# Shaping an antibody against RimP

The target is ribosome maturation factor RimP from Spirochaetales: MMGVNDLEETIYNEIEEVIAGMGFSIVECKLGKSKHLNHISIVVFSKEGVGSNDCAAISRNIYPRLEMIPGLHDIALQVSSPGINRKIKSSREYSIFKGRGVKLLTEAGSDWIRGIIVDFKENILTLEQEQDSLRIELKNIRKARLDYTQEVGK

The starting antibody Fv, numbered sequentially along each chain, is: VH: EVKLVESGGGLVQPGGSLRLACATSGFTFSEYSMSWVRQPPGKALEWLGFISKEANGETTEYSASVKGRFTISRDNSQSSLYLQMNTLRAEDSATYYCARSIYISPYLEQYWGQGTLVTVSA VL: DIVMTQSPSSLAVSAGEKVTMNCKSSQSVLDENIDISYLAWYQQKPGQSPKLLIYWLSNRESGVPDRFTGSGSGTDFALTISSVQAEDLAVYYCKQEYDDFTFGGGTKLEIK

Modelled complex:
Amino acid sequence: MMGVNDLEETIYNEIEEVIAGMGFSIVECKLGKSKHLNHISIVVFSKEGVGSNDCAAISRNIYPRLEMIPGLHDIALQVSSPGINRKIKSSREYSIFKGRGVKLLTEAGSDWIRGIIVDFKENILTLEQEQDSLRIELKNIRKARLDYTQEVGK
Amino acid sequence: EVKLVESGGGLVQPGGSLRLACATSGFTFSEYSMSWVRQPPGKALEWLGFISKEANGETTEYSASVKGRFTISRDNSQSSLYLQMNTLRAEDSATYYCARSIYISPYLEQYWGQGTLVTVSA
Amino acid sequence: DIVMTQSPSSLAVSAGEKVTMNCKSSQSVLDENIDISYLAWYQQKPGQSPKLLIYWLSNRESGVPDRFTGSGSGTDFALTISSVQAEDLAVYYCKQEYDDFTFGGGTKLEIK
Repeated sequence: MMGVNDLEETIYNEIEEVIAGMGFSIVECKLGKSKHLNHISIVVFSKEGVGSNDCAAISRNIYPRLEMIPGLHDIALQVSSPGINRKIKSSREYSIFKGRGVKLLTEAGSDWIRGIIVDFKENILTLEQEQDSLRIELKNIRKARLDYTQEVGK
Repeated sequence: EVKLVESGGGLVQPGGSLRLACATSGFTFSEYSMSWVRQPPGKALEWLGFISKEANGETTEYSASVKGRFTISRDNSQSSLYLQMNTLRAEDSATYYCARSIYISPYLEQYWGQGTLVTVSA
Repeated sequence: DIVMTQSPSSLAVSAGEKVTMNCKSSQSVLDENIDISYLAWYQQKPGQSPKLLIYWLSNRESGVPDRFTGSGSGTDFALTISSVQAEDLAVYYCKQEYDDFTFGGGTKLEIK
């Protein structure tokens, strides 16, 4: 029997190209744990923004494909944008969120480090700060959140 | 534009049977899950059961209060939903509503009919 | 069965006032993996059938005015109407869809 993580990967693979063709990236794809519902929650991102009309359009384009997946019956589907203060949950999000503001806590520090994500390569995050850039190894990042205040006024 | 119209309500004796119908229009009926919900006069809503859309095999679920006595069915060619009620009791007296799910969830009742009254009394 | 308890059973307010009505579930309706609470609100105006207002805690259904807000966490939920209007006269029902789909007893809102 397919476990929740295996089924989540199947869902991701089924919809990835459709969502990419619509101009969006998948930030997160999760299957709920409810006994009664096959609830699929998909967070999408676009540099141009994600509105409610975009989420509705994505839902309509992917829902029939999801129903074809064995083991999924009577699905509930939610498509949403990332919150403005989203906690970053996986390292691939840094690549997805290039150009967005972020704040970090490092293993050694107690103050938030803030900047714009410029690059994420070989587990090194590069942030643009007002006068300088900063390179941080992934293993040294304790917490990270999107921070829209780094984008205002720029 | 979306319309749901229940029919078949009326007066029936305890232990009797009654068949309700829900005629629908304004949407592609086979693409939606459908539910029955009842409301005794002056009382709260009570979910009775659901039938899944064609693509999901038209499977049914029932509340404990009606399981074994009520049967939900659908005829996609006639865009109609049915409720067969057997072994009726006084506590089954209520207005019966059919409801169509929201597209993205089979269990959220988006559109409701106007209801049909069932009265079970000696 | 998850029992849904609404309070108050009725209230009356003047147009323009803010209203909050409460719904409590006997156990959690939260799916922690996707962070969704299976809590919906329905409106039933006098002599009419119910209408879906809010689903999955805080999502407004299409056409529902933004003065209607759903909130809560755990087992405690609220429907807030920020500035009540005359047409909001109705009974409001919460419903859970986590297990065995149950409605609350309703809160009747009257406009003075």

All structures and binding effects here come from computational prediction and are presumably reasonable guesses, not measurements.

## Light CDR1 and other contact loops

Is light I34Q/D99Y predicted to improve binding to the target? No, it makes predicted binding much worse, and the starting design remains the reference. Light I34 in CDR1 lies against target strand residues K30, G32, H39 and S41, while light D99 in CDR3 hydrogen bonds to target H36. The mutant cannot be placed reliably, so its contacts are unknown. Losing either a nonpolar surface or an acidic partner could be costly.

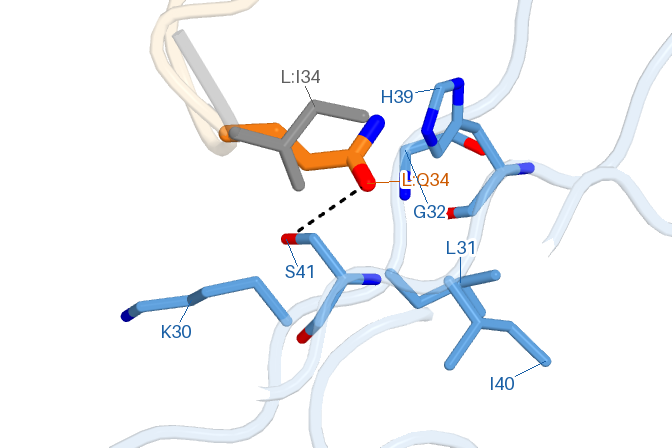
Light I34Q is shown near target K30, G32, H39 and S41, with the old side chain gray, the new one orange and the target's residues blue. The close-ups each come from a single predicted structure, whose polar contacts are dashed; the text counts only contacts that most of the models share.

If we introduce light I34V/I36L, does predicted binding go down? No, it goes up, and this mutant becomes the reference. Light V34 keeps the isoleucine's partners and adds target L31, suggesting that a smaller branched side chain fits these strands well. Light L36 stays against target H39 but leaves Q78. Heavy Y107 gains a hydrogen bond to the target H36 backbone, while light Y38 loses its bond to target H39. Either replacement could supply the gain.

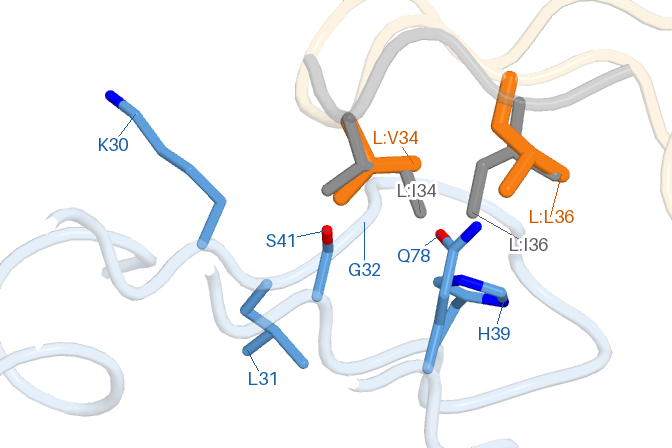
Light I34V/I36L is shown with target K30, L31, G32, H39, S41 and Q78.

Is the mutant with heavy Y103L and light N33Y predicted to bind better, worse or the same as the reference? Much worse, and it is dropped. Heavy Y103 in CDR3 rests on target helix residues R60 and Y63, which leucine hardly reaches, and heavy S105 also loses target A76. Light Y33 keeps the asparagine's hydrogen bond to target E8, gives up contact with K33 and the bond to L31, and settles against E8, K30 and L31 with a backbone hydrogen bond to K30. The missing ring at heavy 103 seems the likelier problem.

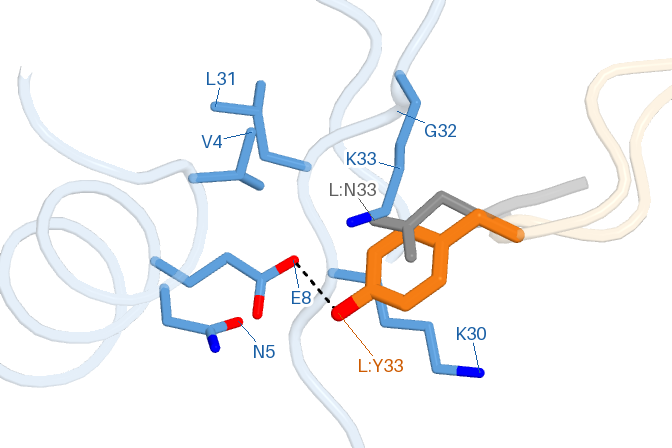
Light N33Y is shown with target E8, K30, L31 and K33.

## Heavy CDR2 and the CDR3 loops

Does heavy K53Y with light L36Q show enhanced predicted affinity over the reference? No, it is diminished, so neither replacement is kept. Heavy K53 in CDR2 forms a salt bridge with target E67. Tyrosine hydrogen bonds to target E67 and Y63 but cannot pair charges. Light Q36 still meets target H39. Despite new contacts with target D74, heavy Y103 loses target Y63, heavy S105 loses A76 and light W56 loses L77. The lost salt bridge and looser packing may both matter.

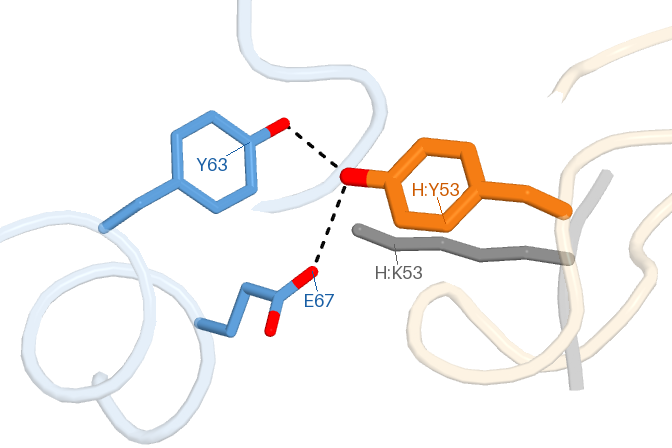
Heavy K53Y is shown beside target Y63 and E67.

Is light Y98R/F101Y expected to improve binding? No, predicted binding is far worse, and the reference stands. In light CDR3, Y98 only grazes target S34 and H36, whereas arginine hydrogen bonds to the target K33 backbone. Light F101 touches target H36, but tyrosine finds no lasting partner. Light D100 gains a salt bridge to target K35, while light D31 and N33 lose contacts along target G32 to S34. The new polar bonds apparently fail to repay that disruption.

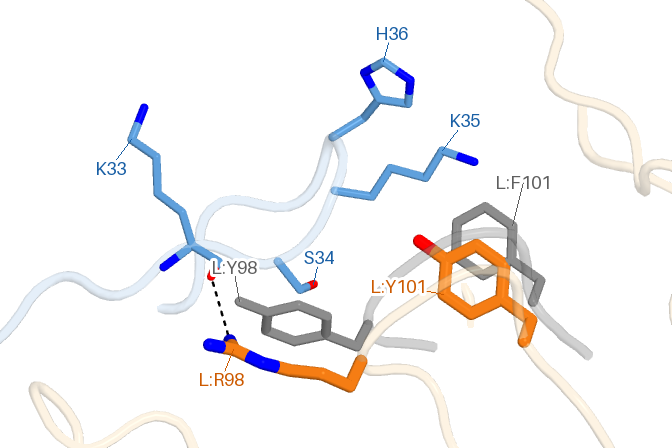
Light Y98R/F101Y is shown with target K33, S34, K35 and H36.

If we introduce heavy I104L and light E32S/L36V, does predicted binding drop? No, it holds steady, and the reference is unchanged. Heavy L104 preserves the backbone-to-backbone hydrogen bond with target L77 and adds contact with S59, Y63 and L77. Light 32 has no persistent partner as either residue, and light V36 still meets target H39. Light Y38 regains its bond to H39 as light W56 loses target L77. These conservative or peripheral changes appear tolerated.

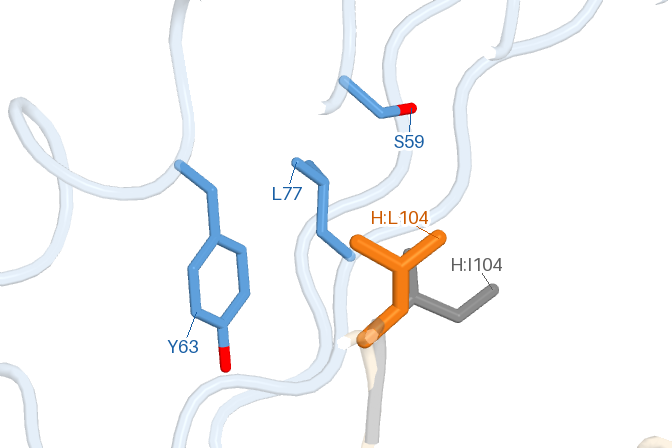
Heavy I104L is shown with target S59, Y63 and L77.

## The target's strands and the loop at D74

How does light V34A/Y38F/N59Y compare with the reference in predicted binding? It is worse, and is set aside. Alanine at light 34 only skims the strands that valine covers. Light F38 keeps the tyrosine's contacts with target L37 and H39, and light Y59 in CDR2 turns a marginal contact with target Q78 into a hydrogen bond. Other contacts shift, with hydrogen bonds to target S34, H36 and D74 lost and one to K35 gained. An underfilled position 34 is a plausible cause.

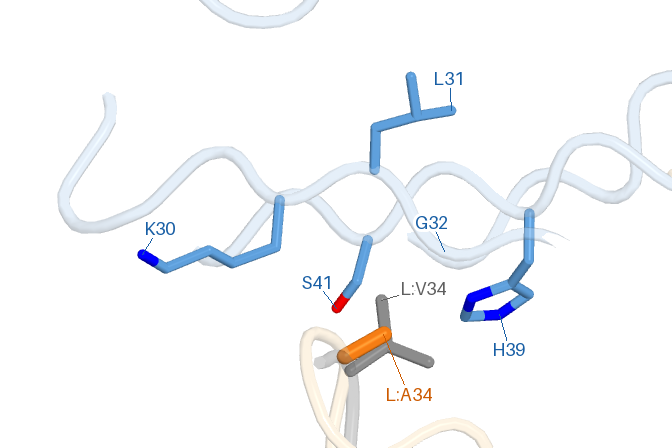
Light V34A is shown with target K30, L31, G32, H39 and S41.

Does heavy S52R/E109L enhance predicted affinity? No, it is comparable, and we keep the reference. Heavy S52 in CDR2 scarcely reaches target D74, while arginine forms a salt bridge with it. However, heavy N56 loses its hydrogen bond to the same aspartate, so one interaction may simply displace another. Heavy 109 has no regular target contact before or after.

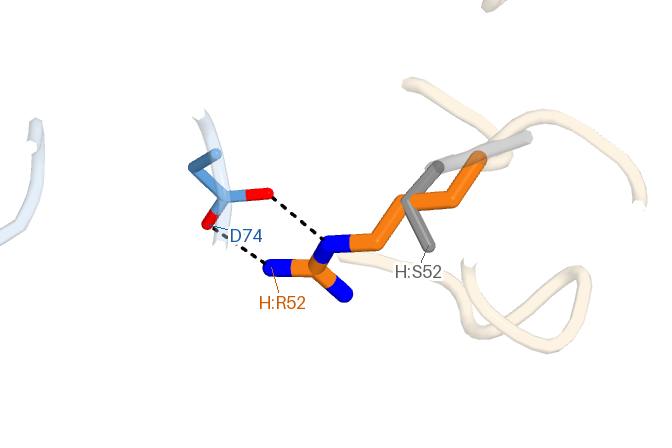
Heavy S52R is shown beside target D74.

Do heavy P106I and light D99E improve modelled binding? No, they make it much worse, and both are discarded. Heavy I106 touches target D74 as proline does, but lacks the ring that restrains the CDR3 backbone. Light E99 keeps the aspartate's charge yet loses its hydrogen bond and contact with target H36, perhaps because it is too long. Heavy Y103 also loses target Y63, and light W56 loses L77. Either replacement could unsettle the fit.

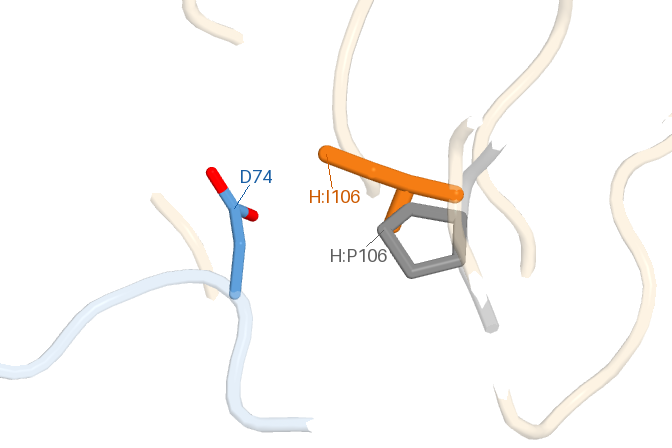
Heavy P106I is shown near target D74, with the old binder overlaid on the new pose.

With light V34S/Y98H/F101H, does predicted binding go down? Yes, it drops sharply, so the reference stays. Small, polar serine replaces the valine on the target's strands, and histidines replace the light CDR3 rings near target S34 and H36. No dependable pose emerges. Reduced nonpolar surface is a reasonable suspect, but there are no new contacts to test that idea.

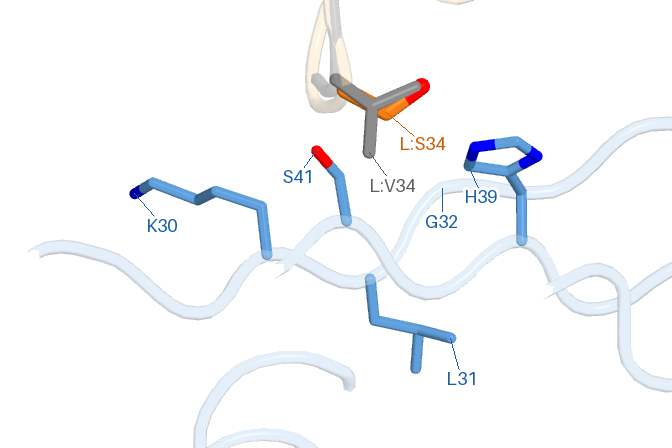
Light V34S is shown near target K30, L31, G32, H39 and S41.

## Around the target's helix

Is heavy Y103F with light D99K predicted to be better, worse or the same? Worse, and it is not carried forward. Heavy F103 retains the tyrosine's contacts with target R60 and Y63. Light K99 loses the hydrogen bond to target H36 and only brushes K35 and H36, although other antibody residues gain contacts nearby. Putting a positive charge near target K35 looks more harmful than removing the hydroxyl, though the two effects are not separated.

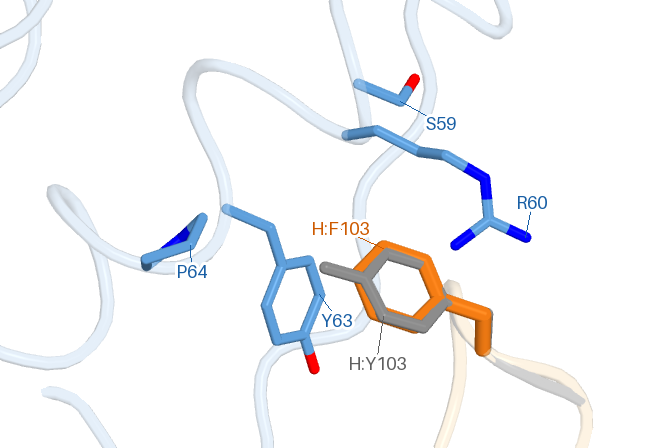
Heavy Y103F is shown with target S59, R60, Y63 and P64.

Does heavy N56F with light Y98F show enhanced predicted affinity? No, it is comparable, leaving the reference in place. Heavy F56 exchanges the hydrogen bond to target D74 for broad contact with Y63, E67, H73, D74 and I75. Light F98 makes a backbone hydrogen bond to target S34, which tyrosine merely grazes. Covering acidic groups with a nonpolar ring may offset the benefit of added packing.

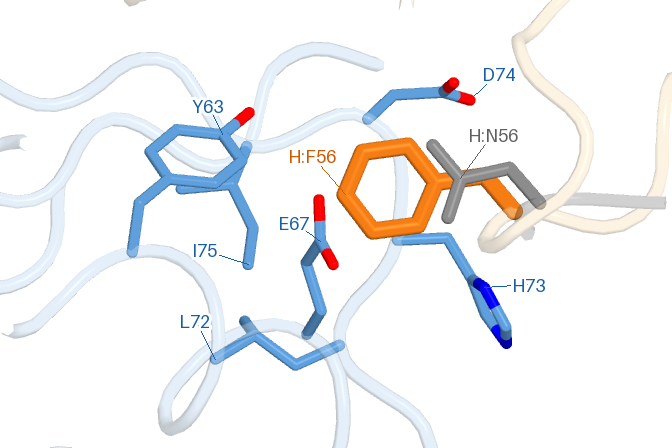
Heavy N56F is shown with target Y63, E67, H73, D74 and I75.

Is heavy N56K/S105P predicted to improve binding? No, it makes predicted binding far worse, and is dropped. Heavy K56 leaves target D74 to touch H73 and hydrogen bond to the E67 and L72 backbones. Heavy P105 largely loses the serine's contact with target A76. Although new contacts appear elsewhere, heavy I104 loses its backbone bond to target L77, and light W56 loses L77 and Q78. Proline may distort CDR3 where it pairs with this strand.

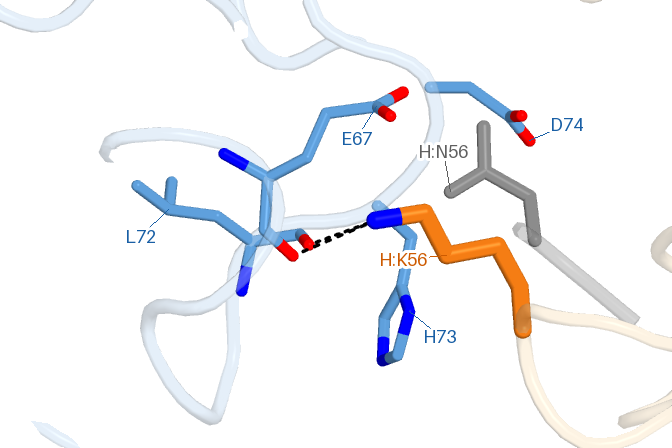
Heavy N56K is shown with target E67, L72, H73 and D74.

## Light CDR1 and the heavy loops

If we introduce light N33Y/L36V, does predicted binding go down? No, it goes up, and this becomes the reference. Light Y33 again keeps the hydrogen bond to target E8, trading the asparagine's K33 contact and L31 bond for packing against E8, K30 and L31 and a backbone bond to K30. Light V36 holds target H39, light Y38 regains its bond there, and light D31 loses target G32. Since L36V also appears in a neutral mutant, the tyrosine probably helps, and heavy Y103L probably explains the earlier loss alongside it.

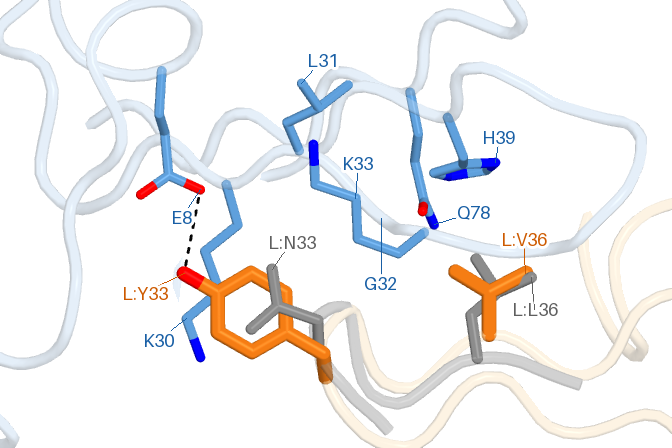
Light N33Y/L36V is shown with target E8, K30, L31, K33 and H39.

Is heavy N56D/Y107D with light D31E predicted to bind better, worse or the same? Better, and all three replacements enter the reference. Heavy D56 still touches target H73 and D74 and bonds to the D74 backbone, but sits near the like charges of E67 and D74. Heavy D107 loses the tyrosine's bond to target H36 and most of its contact with L37. Light E31 loses the bond to the target K33 backbone. Heavy K53 gains a bond to target Y63, heavy P106 shifts from target D74 to L37, and light D99 gains target K35 but loses its H36 bond. These contacts do not readily explain the gain.

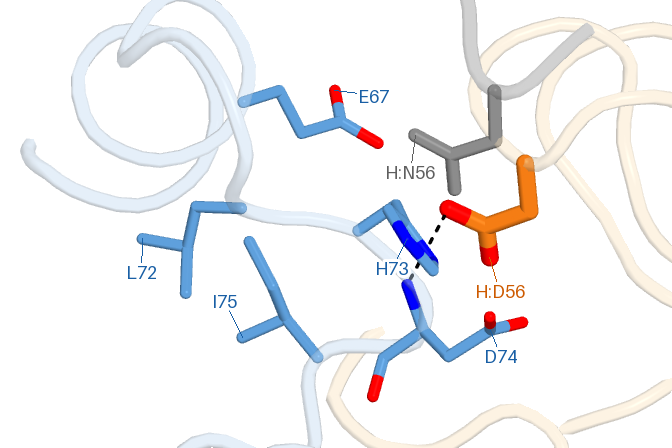
Heavy N56D is shown with target E67, H73 and D74.

Does heavy A55S/P106L enhance predicted affinity over the reference? No, it is greatly diminished, and neither replacement is kept. Heavy S55 hydrogen bonds to target E67, which alanine hardly reaches. Heavy L106 keeps target L37 and adds D74, yet heavy Y103 loses target R60 and light D99 loses K35. As with isoleucine at heavy 106, removing proline may loosen the loop despite preserving local contact.

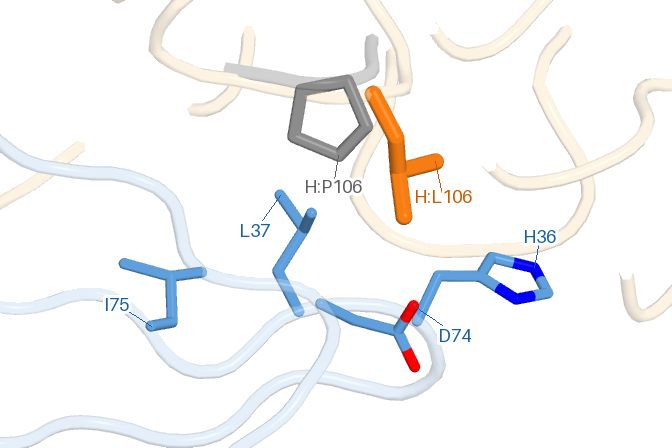
Heavy P106L is shown with target H36, L37, D74 and I75.

## What RimP asks of a binder

The best design carries heavy N56D/Y107D and light D31E/N33Y/I34V/I36V. It has a confidently modelled interface and is predicted to bind far better than the start.

Its sequence is: VH: EVKLVESGGGLVQPGGSLRLACATSGFTFSEYSMSWVRQPPGKALEWLGFISKEADGETTEYSASVKGRFTISRDNSQSSLYLQMNTLRAEDSATYYCARSIYISPDLEQYWGQGTLVTVSA VL: DIVMTQSPSSLAVSAGEKVTMNCKSSQSVLEEYVDVSYLAWYQQKPGQSPKLLIYWLSNRESGVPDRFTGSGSGTDFALTISSVQAEDLAVYYCKQEYDDFTFGGGTKLEIK

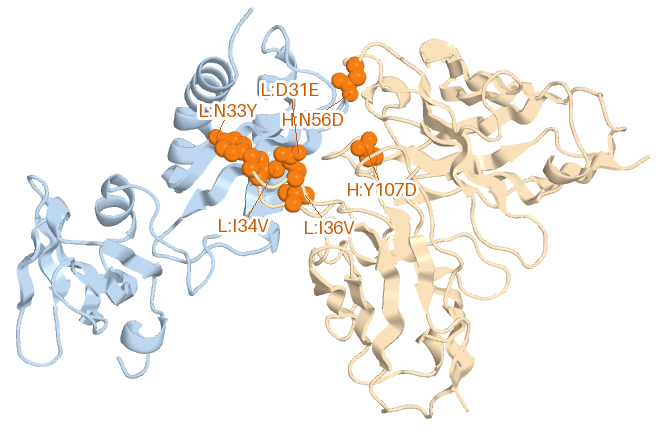
The whole complex is shown with the target pale blue, the binder pale orange and side chains that differ from the start as orange spheres.

Every mutant combines replacements, so preferences at single positions are inferences. On the light chain, the predictions favor tyrosine at 33 against target E8, K30 and L31, and compact, branched nonpolar residues at 34 and 36 against the strands around H39. Light Y38 and W56 complete this surface, reaching target L37, H39 and A76 to Q78.

On the heavy chain, they favor lysine at 53 opposite target E67 and an aromatic ring at 103 against R60 and Y63. Isoleucine or leucine at 104 preserves the backbone bond to target L77, with serine at 105 beside A76 and proline at 106. Heavy 56 accommodates asparagine, phenylalanine or aspartate near target D74.

The predictions argue against alanine or polar residues at light 34, leucine at heavy 103, proline at heavy 105, and replacing heavy P106, light D99 or light F101. An added hydrogen bond or salt bridge is not enough to expect tighter binding, especially when existing contacts are lost with it.